# Fitting an antibody to a HicB antitoxin

An arginine on a β-strand marked the site where an antibody Fv was modelled against a HicB family antitoxin of a type II toxin-antitoxin system. Loops and a partly hydrophobic helix completed the surface.

Target sequence: MKLTVDIHKGEKFFIARVPELGVTTQGKTRQEAKKNLKEAVQLHLESMVEYMIEKGNVKFSNNRVISLSK

Starting Fv: VH: QVQLVQSGAEVKKPGASVKVSCKASGYKFTIYEINWVRQATGQGLEWMGGMNKVEKYEGYAQKFQGRVTMTTNTAISTAYMELSSLRSEDTAVYYCVRGGGGFFFGDGYGASSPWGQGTLVTVSS VL: QSVLTQPPSASGTPGQRVTISCSGSSSKLGNAYFSWYQQLPGTAPKLLIYSNKYRASGVPDRFSGSKSGTSASLAIGGLQSEDEADYYCAADINGESIQYVFGGGTRLTVL

In silico complex, binder last:
Amino acid sequence: MKLTVDIHKGEKFFIARVPELGVTTQGKTRQEAKKNLKEAVQLHLESMVEYMIEKGNVKFSNNRVISLSK
Amino acid sequence: QVQLVQSGAEVKKPGASVKVSCKASGYKFTIYEINWVRQATGQGLEWMGGMNKVEKYEGYAQKFQGRVTMTTNTAISTAYMELSSLRSEDTAVYYCVRGGGGFFFGDGYGASSPWGQGTLVTVSS
Amino acid sequence: QSVLTQPPSASGTPGQRVTISCSGSSSKLGNAYFSWYQQLPGTAPKLLIYSNKYRASGVPDRFSGSKSGTSASLAIGGLQSEDEADYYCAADINGESIQYVFGGGTRLTVL
């Protein structure tokens, strides 16, 4: 699965999206929108990893992830 | 597992309001969209509105603008939809839905049910 | 105002491939991300396809989605009797606010 980064100008703001994660952010400049997108994406990915650990779907060895179950 | 559990069926008179609750579990409530969708008997799905608490990002379908209010109580992971000035054509099953694509990465999100079970709201004299 | 048009019905026999169209009427749909839902009688809808082409977890690979311009298509290969259901497309056209639209639905009959 590839993540799509979609940044474009709306009426008042730049809109930045990663649709595969259901993330949409905005900013007054392209750089601000991209920064907000990175922060939102990071929160979503951290939440996904936390969920996988809680369900026992992630395994660590020597402080590295060695397997992910589907 | 991801689960959305809605409040029970309601019977209302025209002109009244209804507030439907949607309690979420099994995921980080505040970072995902919650959307509200309704379906009248024998009819299609109709998006009413959605919100994302963390992003302070929301939208309402124009048809419902001014009549619908969406709120959350993050302490109990619960979303609410209130529809005012009810009419008979508002009779429908109301669903909450965890929105925003990509929520189903792998089996970790439990593709078992991103929709609530539905709440029947009947508006009659 | 964006509108998504689906045929009201579709049919096929077991083993066939059927396709359900979802035609967009607005140029704004060119940037939309489409999803597809299956609704069995008396139940809440279930996500099949998100972000135009990705299957939700647990959805058989005989379900596939695609997008072309402002339109989307759901294909069901190896049709089975349990596929008899209502199917809805939806478009995520989020911009400065959340905006989502559903198609009118297609009743699929398996003969």
């Amino acid at each position: 699965m590839k993540l799509t980064v979609d940044i474009h100008k709306g009426e008042k703001f730049f809109i930045a999206r990663v649709p595969e994660l259901g993330v949409t952010t905005q900013g007054k400049t392209r750089q601000e929108a991209k920064k907000n997108l990175k922060e939102a994406v990071q929160l979503h990915l951290e939440s996904m990893v936390e969920y996988m650990i809680e369900k026992g779907n992630v395994k660590f060895s020597n402080n590295r992830v060695i397997s992910l179950s589907k | 597992q991801v689960q959305l559990v809605q409040s029970g069926a309601e019977v209302k008179k025209p002109g009244a309001s209804v507030k439907v609750s949607c309690k979420a579990s099994g995921y980080k409530f505040t970072i995902y969209e919650i959307n509200w969708v309704r379906q009248a008997t024998g009819q299609g799905l109709e998006w009413m509105g959605g919100m994302n608490k963390v992003e302070k990002y929301e939208g309402y379908a124009q048809k419902f603008q001014g009549r619908v209010t969406m709120t959350t109580n993050t302490a109990i992971s619960t979303a609410y939809m209130e529809l005012s000035s009810l009419r008979s054509e508002d009779t429908a099953v109301y669903y909450c839905v965890r929105g925003g694509g990509g929520f189903f990465f792998g089996d970790g999100y439990g593709a078992s049910s991103p929709w609530g079970q539905g709440t029947l709201v009947t508006v009659s004299s | 105002q964006s509108v998504l048009t689906q045929p009201p019905s579709a049919s096929g026999t077991p083993g066939q491939r059927v396709t359900i169209s979802c035609s967009g009427s607005s140029s704004k749909l060119g940037n939309a991300y489409f999803s597809w839902y299956q609704q069995l009688p008396g139940t809440a809808p279930k996500l099949l396809i998100y972000s135009n082409k990705y299957r939700a977890s647990g959805v058989p690979d005989r379900f596939s989605g695609s997008k072309s311009g402002t339109s989307a298509s759901l294909a069901i290969g190896g049709l089975q009797s349990e596929d008899e259901a209502d199917y809805y497309c939806a478009a995520d056209i989020n911009g400065e606010s959340i905006q989502y639209v559903f198609g009118g639905g297609t009743r699929l009959t398996v003969l």

All structures and binding effects described here came from prediction, not laboratory measurement. Residues were numbered sequentially along each chain, without an antibody numbering scheme. Each mutant was built on and compared with the template, the best design up to that point.

## Mutant 1

Under light-chain Ser51Lys + Tyr54Leu + Asn94Ser + Glu96Arg, predicted binding was far worse. No reliable pose emerged. In the template, Tyr54 had hydrogen-bonded to the backbone of target Lys2, and Glu96 to that of target Glu11, Lys12 and Phe13. Losing these bonds may have mattered, but no mutation was isolated.

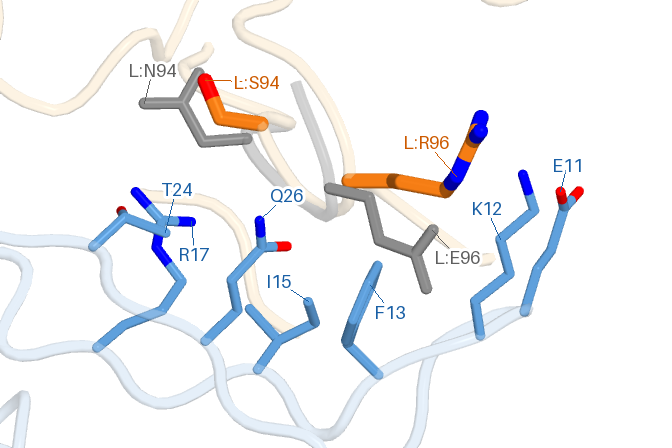
Light-chain Glu96Arg and Asn94Ser overlaid on the template pose near target Glu11, Lys12, Phe13 and Thr24, with old side chains gray, new ones orange and target residues blue. Throughout, dashed lines are the polar contacts of just the one model drawn; a bond that most other predictions lack is treated as absent in the text.

## Mutant 2

Heavy-chain Gly26Arg + Tyr109Arg hurt predicted binding. Arg26 gained packing against target Tyr51, but Arg109 lost the tyrosine's contact with target Met48. A charged side chain plausibly suited that greasy neighbour poorly.

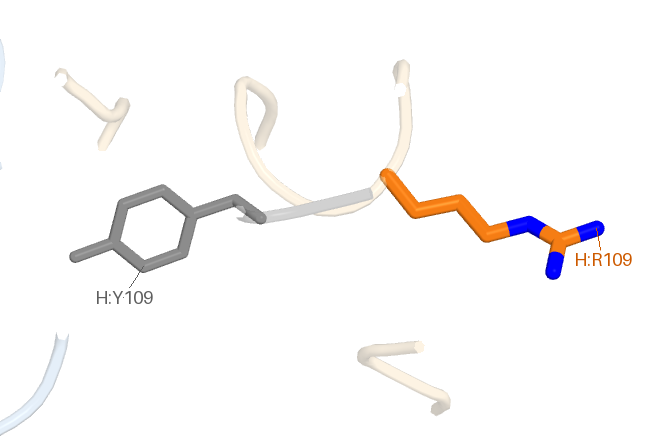
Heavy-chain Tyr109Arg, with the template overlaid on the new pose.

## Mutant 3

Light-chain Tyr33Lys probably left the binder holding far less tightly, with no dependable pose predicted. This CDR-L1 tyrosine had hydrogen-bonded to target Asp6 and lain against target Arg17 and Pro19. Lysine could in principle pair with the aspartate, but it lacked a flat ring and would bring positive charge near the arginine.

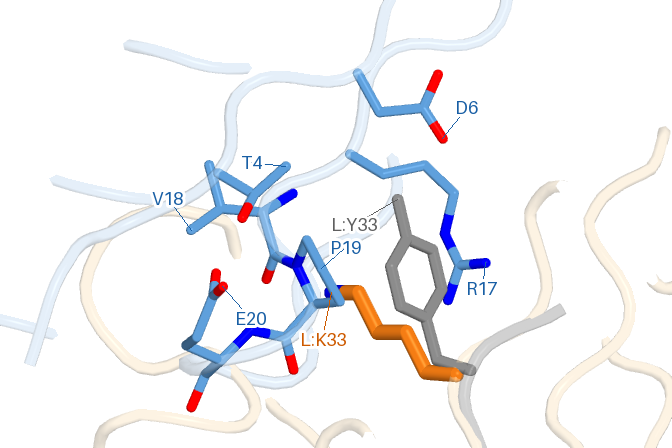
Light-chain Tyr33Lys overlaid on the template pose beside target Asp6, Arg17 and Pro19.

## Mutant 4

As for light-chain Asn94Thr, the mutant was predicted to bind about as well as the template. Asparagine had only grazed target Arg17 and Thr24. Threonine packed against Thr24, without evident benefit, and was not kept.

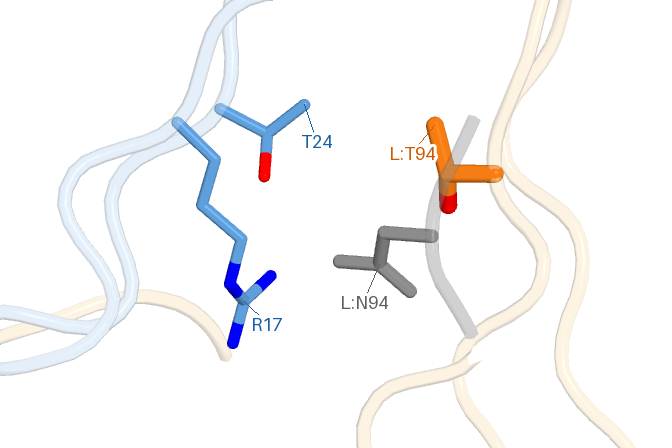
Light-chain Asn94Thr beside target Arg17 and Thr24.

## Mutant 5

With heavy-chain Ile31Leu and light-chain Tyr33Ser + Tyr54Arg + Asp92Asn, the complex was expected to be much less stable. It could not be placed with confidence. The light-chain mutations removed two contacting rings and the charge behind Asp92's salt bridge to target Arg17, any of which could have been costly.

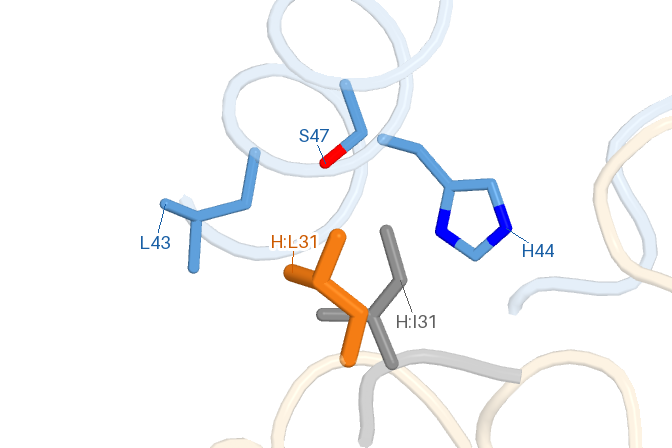
Heavy-chain Ile31Leu near target Leu43, His44 and Ser47.

## Mutant 6

Heavy-chain Ile31Leu alone made the Fv bind better in the prediction. Isoleucine in CDR-H1 had packed on target His44 and made a backbone hydrogen bond to it. In a shifted pose, leucine gave up that bond but touched target His44, Ser47 and Met48, perhaps because its more distant branch fitted the helix better. This became the template, and it implicated the light-chain mutations in mutant 5.

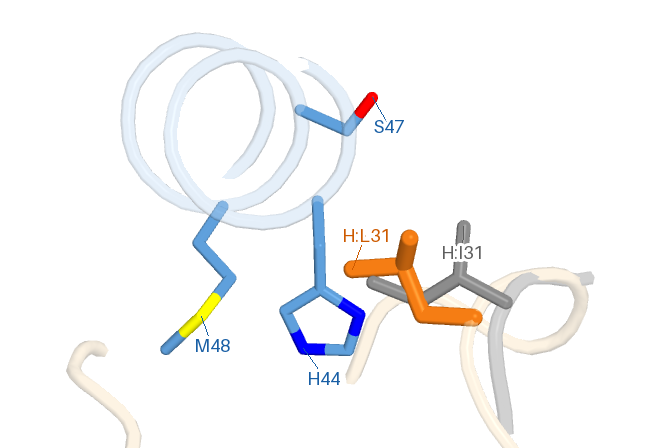
Heavy-chain Ile31Leu near target His44, Ser47 and Met48, with the template overlaid on the new pose.

## Mutant 7

Under light-chain Asn94Leu, modelled binding was worse. Leucine packed against target His8, Ile15 and Arg17, which asparagine had at most brushed. However, the pose moved, and heavy-chain Tyr27 and Lys28 lost target Tyr51. The local gain may have been paid for across the interface.

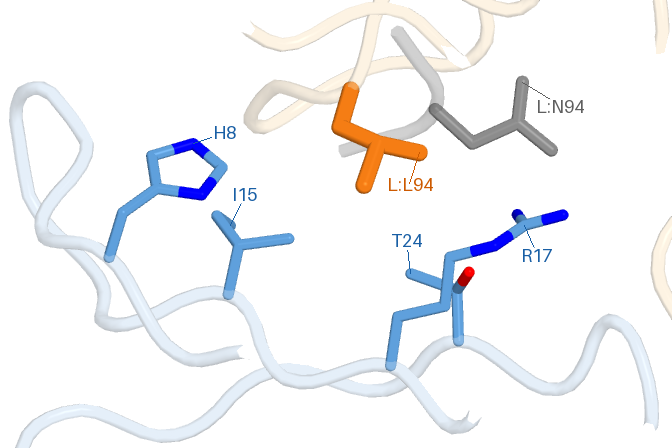
Light-chain Asn94Leu among target His8, Ile15, Arg17 and Thr24.

## Mutant 8

Heavy-chain Phe103Ile + Tyr109Phe with light-chain Asn94Gln + Glu96Asp helped predicted binding, and all four were carried forward. Gln94 added hydrogen bonds to target Thr24 and, through backbone, His8. The shorter Asp96 preserved the bonds to the target's Glu11–Phe13 backbone.

Phe109 reached target Met52, whereas the template's tyrosine had lost steady contact, and Ile103 gave up packing on target Met1. The pose also shifted, restoring heavy-chain position 31's bond to target His44. No single mutation could be credited.

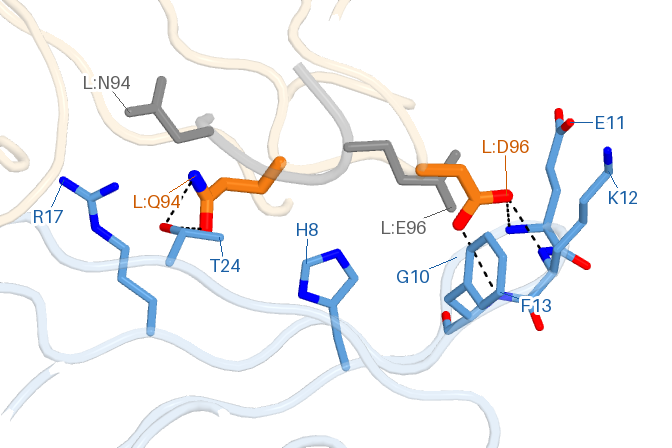
Light-chain Glu96Asp and Asn94Gln near target His8, Gly10 to Phe13, and Thr24.

## Mutant 9

Light-chain Asp96Tyr was predicted to leave the binder much more loosely attached. Tyrosine only skimmed the target's Glu11–Phe13 loop, the pose moved, and heavy-chain backbone bonds to target Leu21, Gly22 and His44 disappeared. A carboxylate, well suited to accepting bonds from backbone amides, was apparently worth its proximity to the like charge of target Glu11.

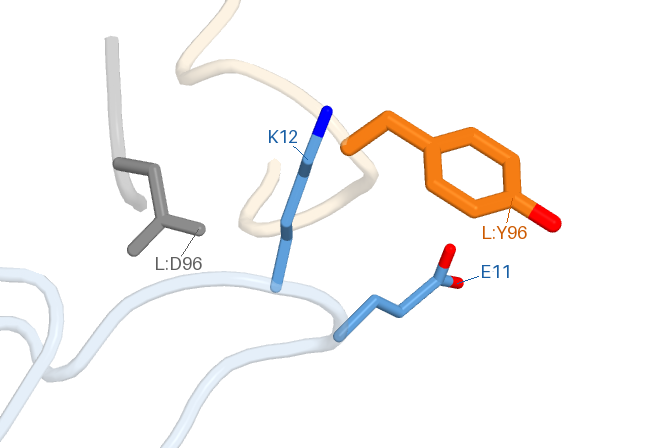
Light-chain Asp96Tyr near target Glu11 and Lys12, with the template overlaid on the new pose.

## Mutant 10

As for heavy-chain Tyr57Arg + Ala111Phe, the mutant was computed to bind more tightly, and it became the template. Tyrosine in CDR-H2 had merely packed on target Gln26; arginine hydrogen-bonded to it and also covered target Thr24. Phe111 reached target Leu21 and Gly22, where alanine had made no lasting contact. Heavy-chain Phe104 also gained target Val49 and Met52. Together these seemingly outweighed lost CDR-H3 backbone bonds.

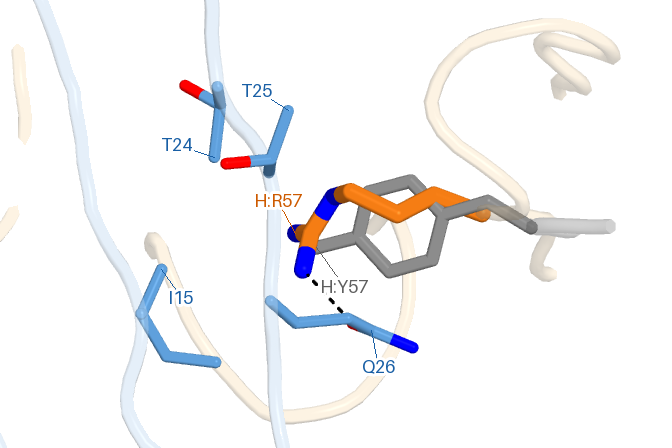
Heavy-chain Tyr57Arg beside target Thr24, Thr25 and Gln26.

## Mutant 11

With heavy-chain Leu31Ile + Glu55Tyr + Phe104Gly + Phe111His, the modelled complex was less stable. Ile31 kept leucine's contacts, and Tyr55 exchanged target Thr24 for Ala40. Gly104 abandoned target Leu45, Met48, Val49 and Met52, while His111 left target Leu21 and Gly22 for Tyr51. Lost hydrophobic packing was a likely cause.

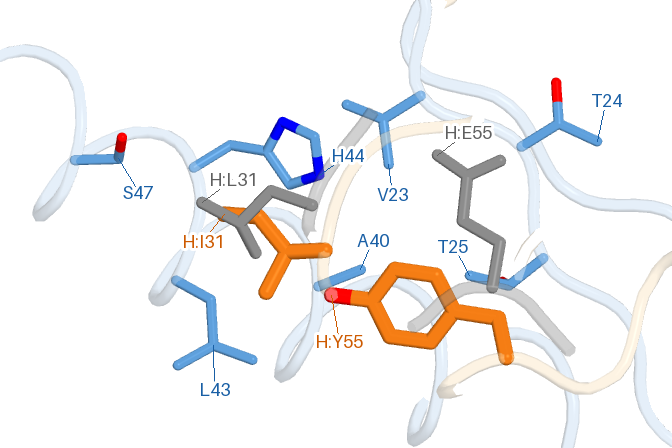
Heavy-chain Glu55Tyr and Leu31Ile near target Thr24, Thr25, Ala40, Leu43 and His44.

## Mutant 12

Heavy-chain Arg57Asp made the Fv bind worse in the prediction. Aspartate, presumably too short, reached neither target Thr24 nor Gln26. The pose shifted, and heavy-chain Leu31 lost target His44.

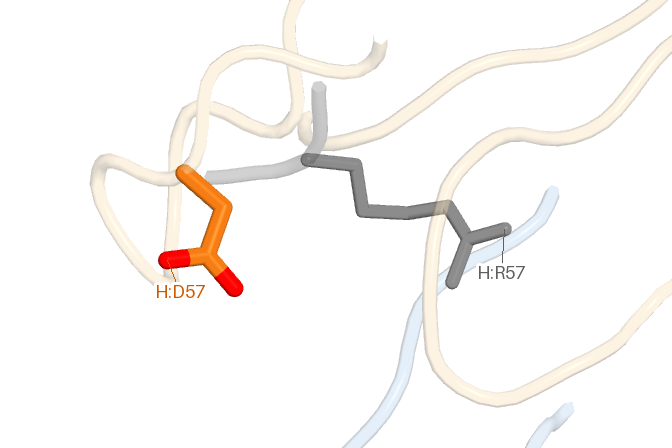
Heavy-chain Arg57Asp, with the template overlaid on the new pose.

## Mutant 13

Under heavy-chain Phe104Thr, predicted binding was far worse. The CDR-H3 phenylalanine had covered target Leu45, Met48, Val49 and Met52, whereas small, polar threonine made no stable contact. This helical patch appeared to need a large hydrophobe. The contacts did not explain why mutant 11, with glycine here, had suffered less.

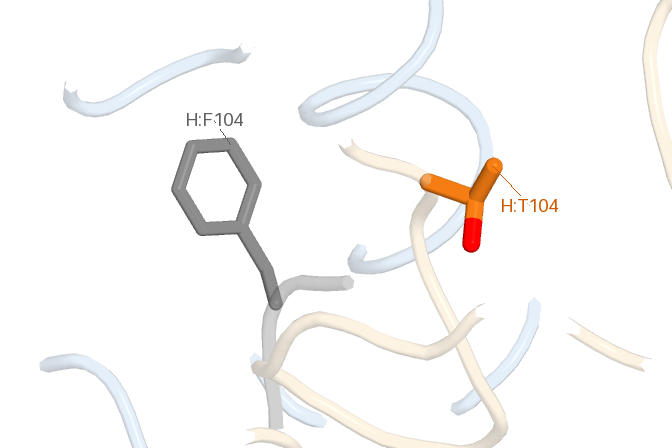
Heavy-chain Phe104Thr, with the template overlaid on the new pose.

## Mutant 14

Heavy-chain Arg57Tyr + Gly106Lys + Phe111Leu with light-chain Tyr54Thr greatly hurt predicted binding, and no trustworthy pose remained. The set replaced the arginine bonded to target Gln26, the ring on target Leu21, and the tyrosine now bonded to target Glu20. Their separate effects were unresolved.

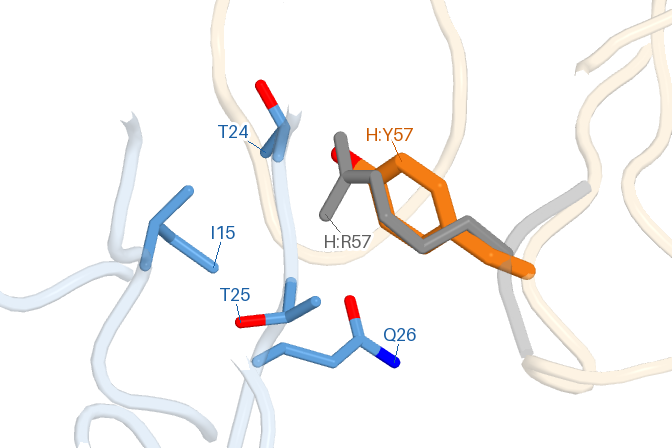
Heavy-chain Arg57Tyr overlaid on the template pose near target Thr24, Thr25 and Gln26.

## Mutant 15

Heavy-chain Phe105Ile with light-chain Ser51Lys was predicted to leave the binder holding far less tightly. Neither residue at position 105 touched the target consistently. Ser51 had hydrogen-bonded to target Arg17 and the Pro19 backbone, and lysine lost both bonds as the pose moved. Its bulk and charge beside the arginine were plausible causes, although Phe105 might have supported its own loop.

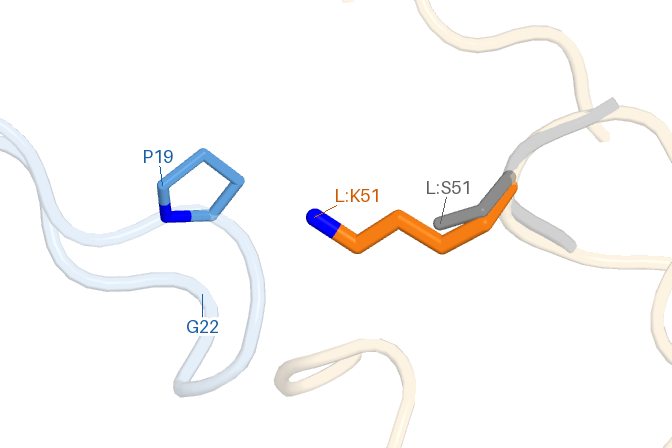
Light-chain Ser51Lys near target Pro19 and Gly22, with the template overlaid on the new pose.

## The final design

Mutant 10 was the best overall, with a confidently modelled interface and far better predicted binding than the starting Fv. It carried heavy-chain Ile31Leu + Tyr57Arg + Phe103Ile + Tyr109Phe + Ala111Phe and light-chain Asn94Gln + Glu96Asp.

Final Fv: VH: QVQLVQSGAEVKKPGASVKVSCKASGYKFTLYEINWVRQATGQGLEWMGGMNKVEKREGYAQKFQGRVTMTTNTAISTAYMELSSLRSEDTAVYYCVRGGGGIFFGDGFGFSSPWGQGTLVTVSS VL: QSVLTQPPSASGTPGQRVTISCSGSSSKLGNAYFSWYQQLPGTAPKLLIYSNKYRASGVPDRFSGSKSGTSASLAIGGLQSEDEADYYCAADIQGDSIQYVFGGGTRLTVL

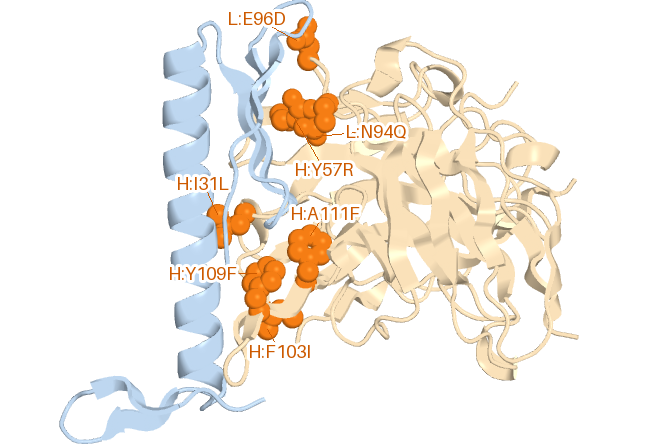
The final complex, with the target pale blue, the binder pale orange and mutated side chains as orange spheres.

## What the predictions favored

On the heavy chain, the predictions favored hydrophobic cover for the target's helix, especially Phe104 over target Leu45, Met48, Val49 and Met52, and Leu31 against target His44. Phe109 and Phe111 extended that cover to target Leu21, although neither was tested alone. Position 57 suited a long hydrogen-bond donor reaching target Gln26.

On the light chain, they favored Tyr33 against target Asp6, Arg17 and Pro19, and a carboxylate at position 96 facing the target's Glu11–Phe13 backbone. With less direct evidence, they supported small, polar Ser51 and acidic Asp92 at target Arg17, Tyr54 at target Glu20, and a polar residue at position 94.

They disfavored lysine near target Arg17, small side chains at heavy-chain 104, aspartate at heavy-chain 57, leucine at light-chain 94 and tyrosine at light-chain 96.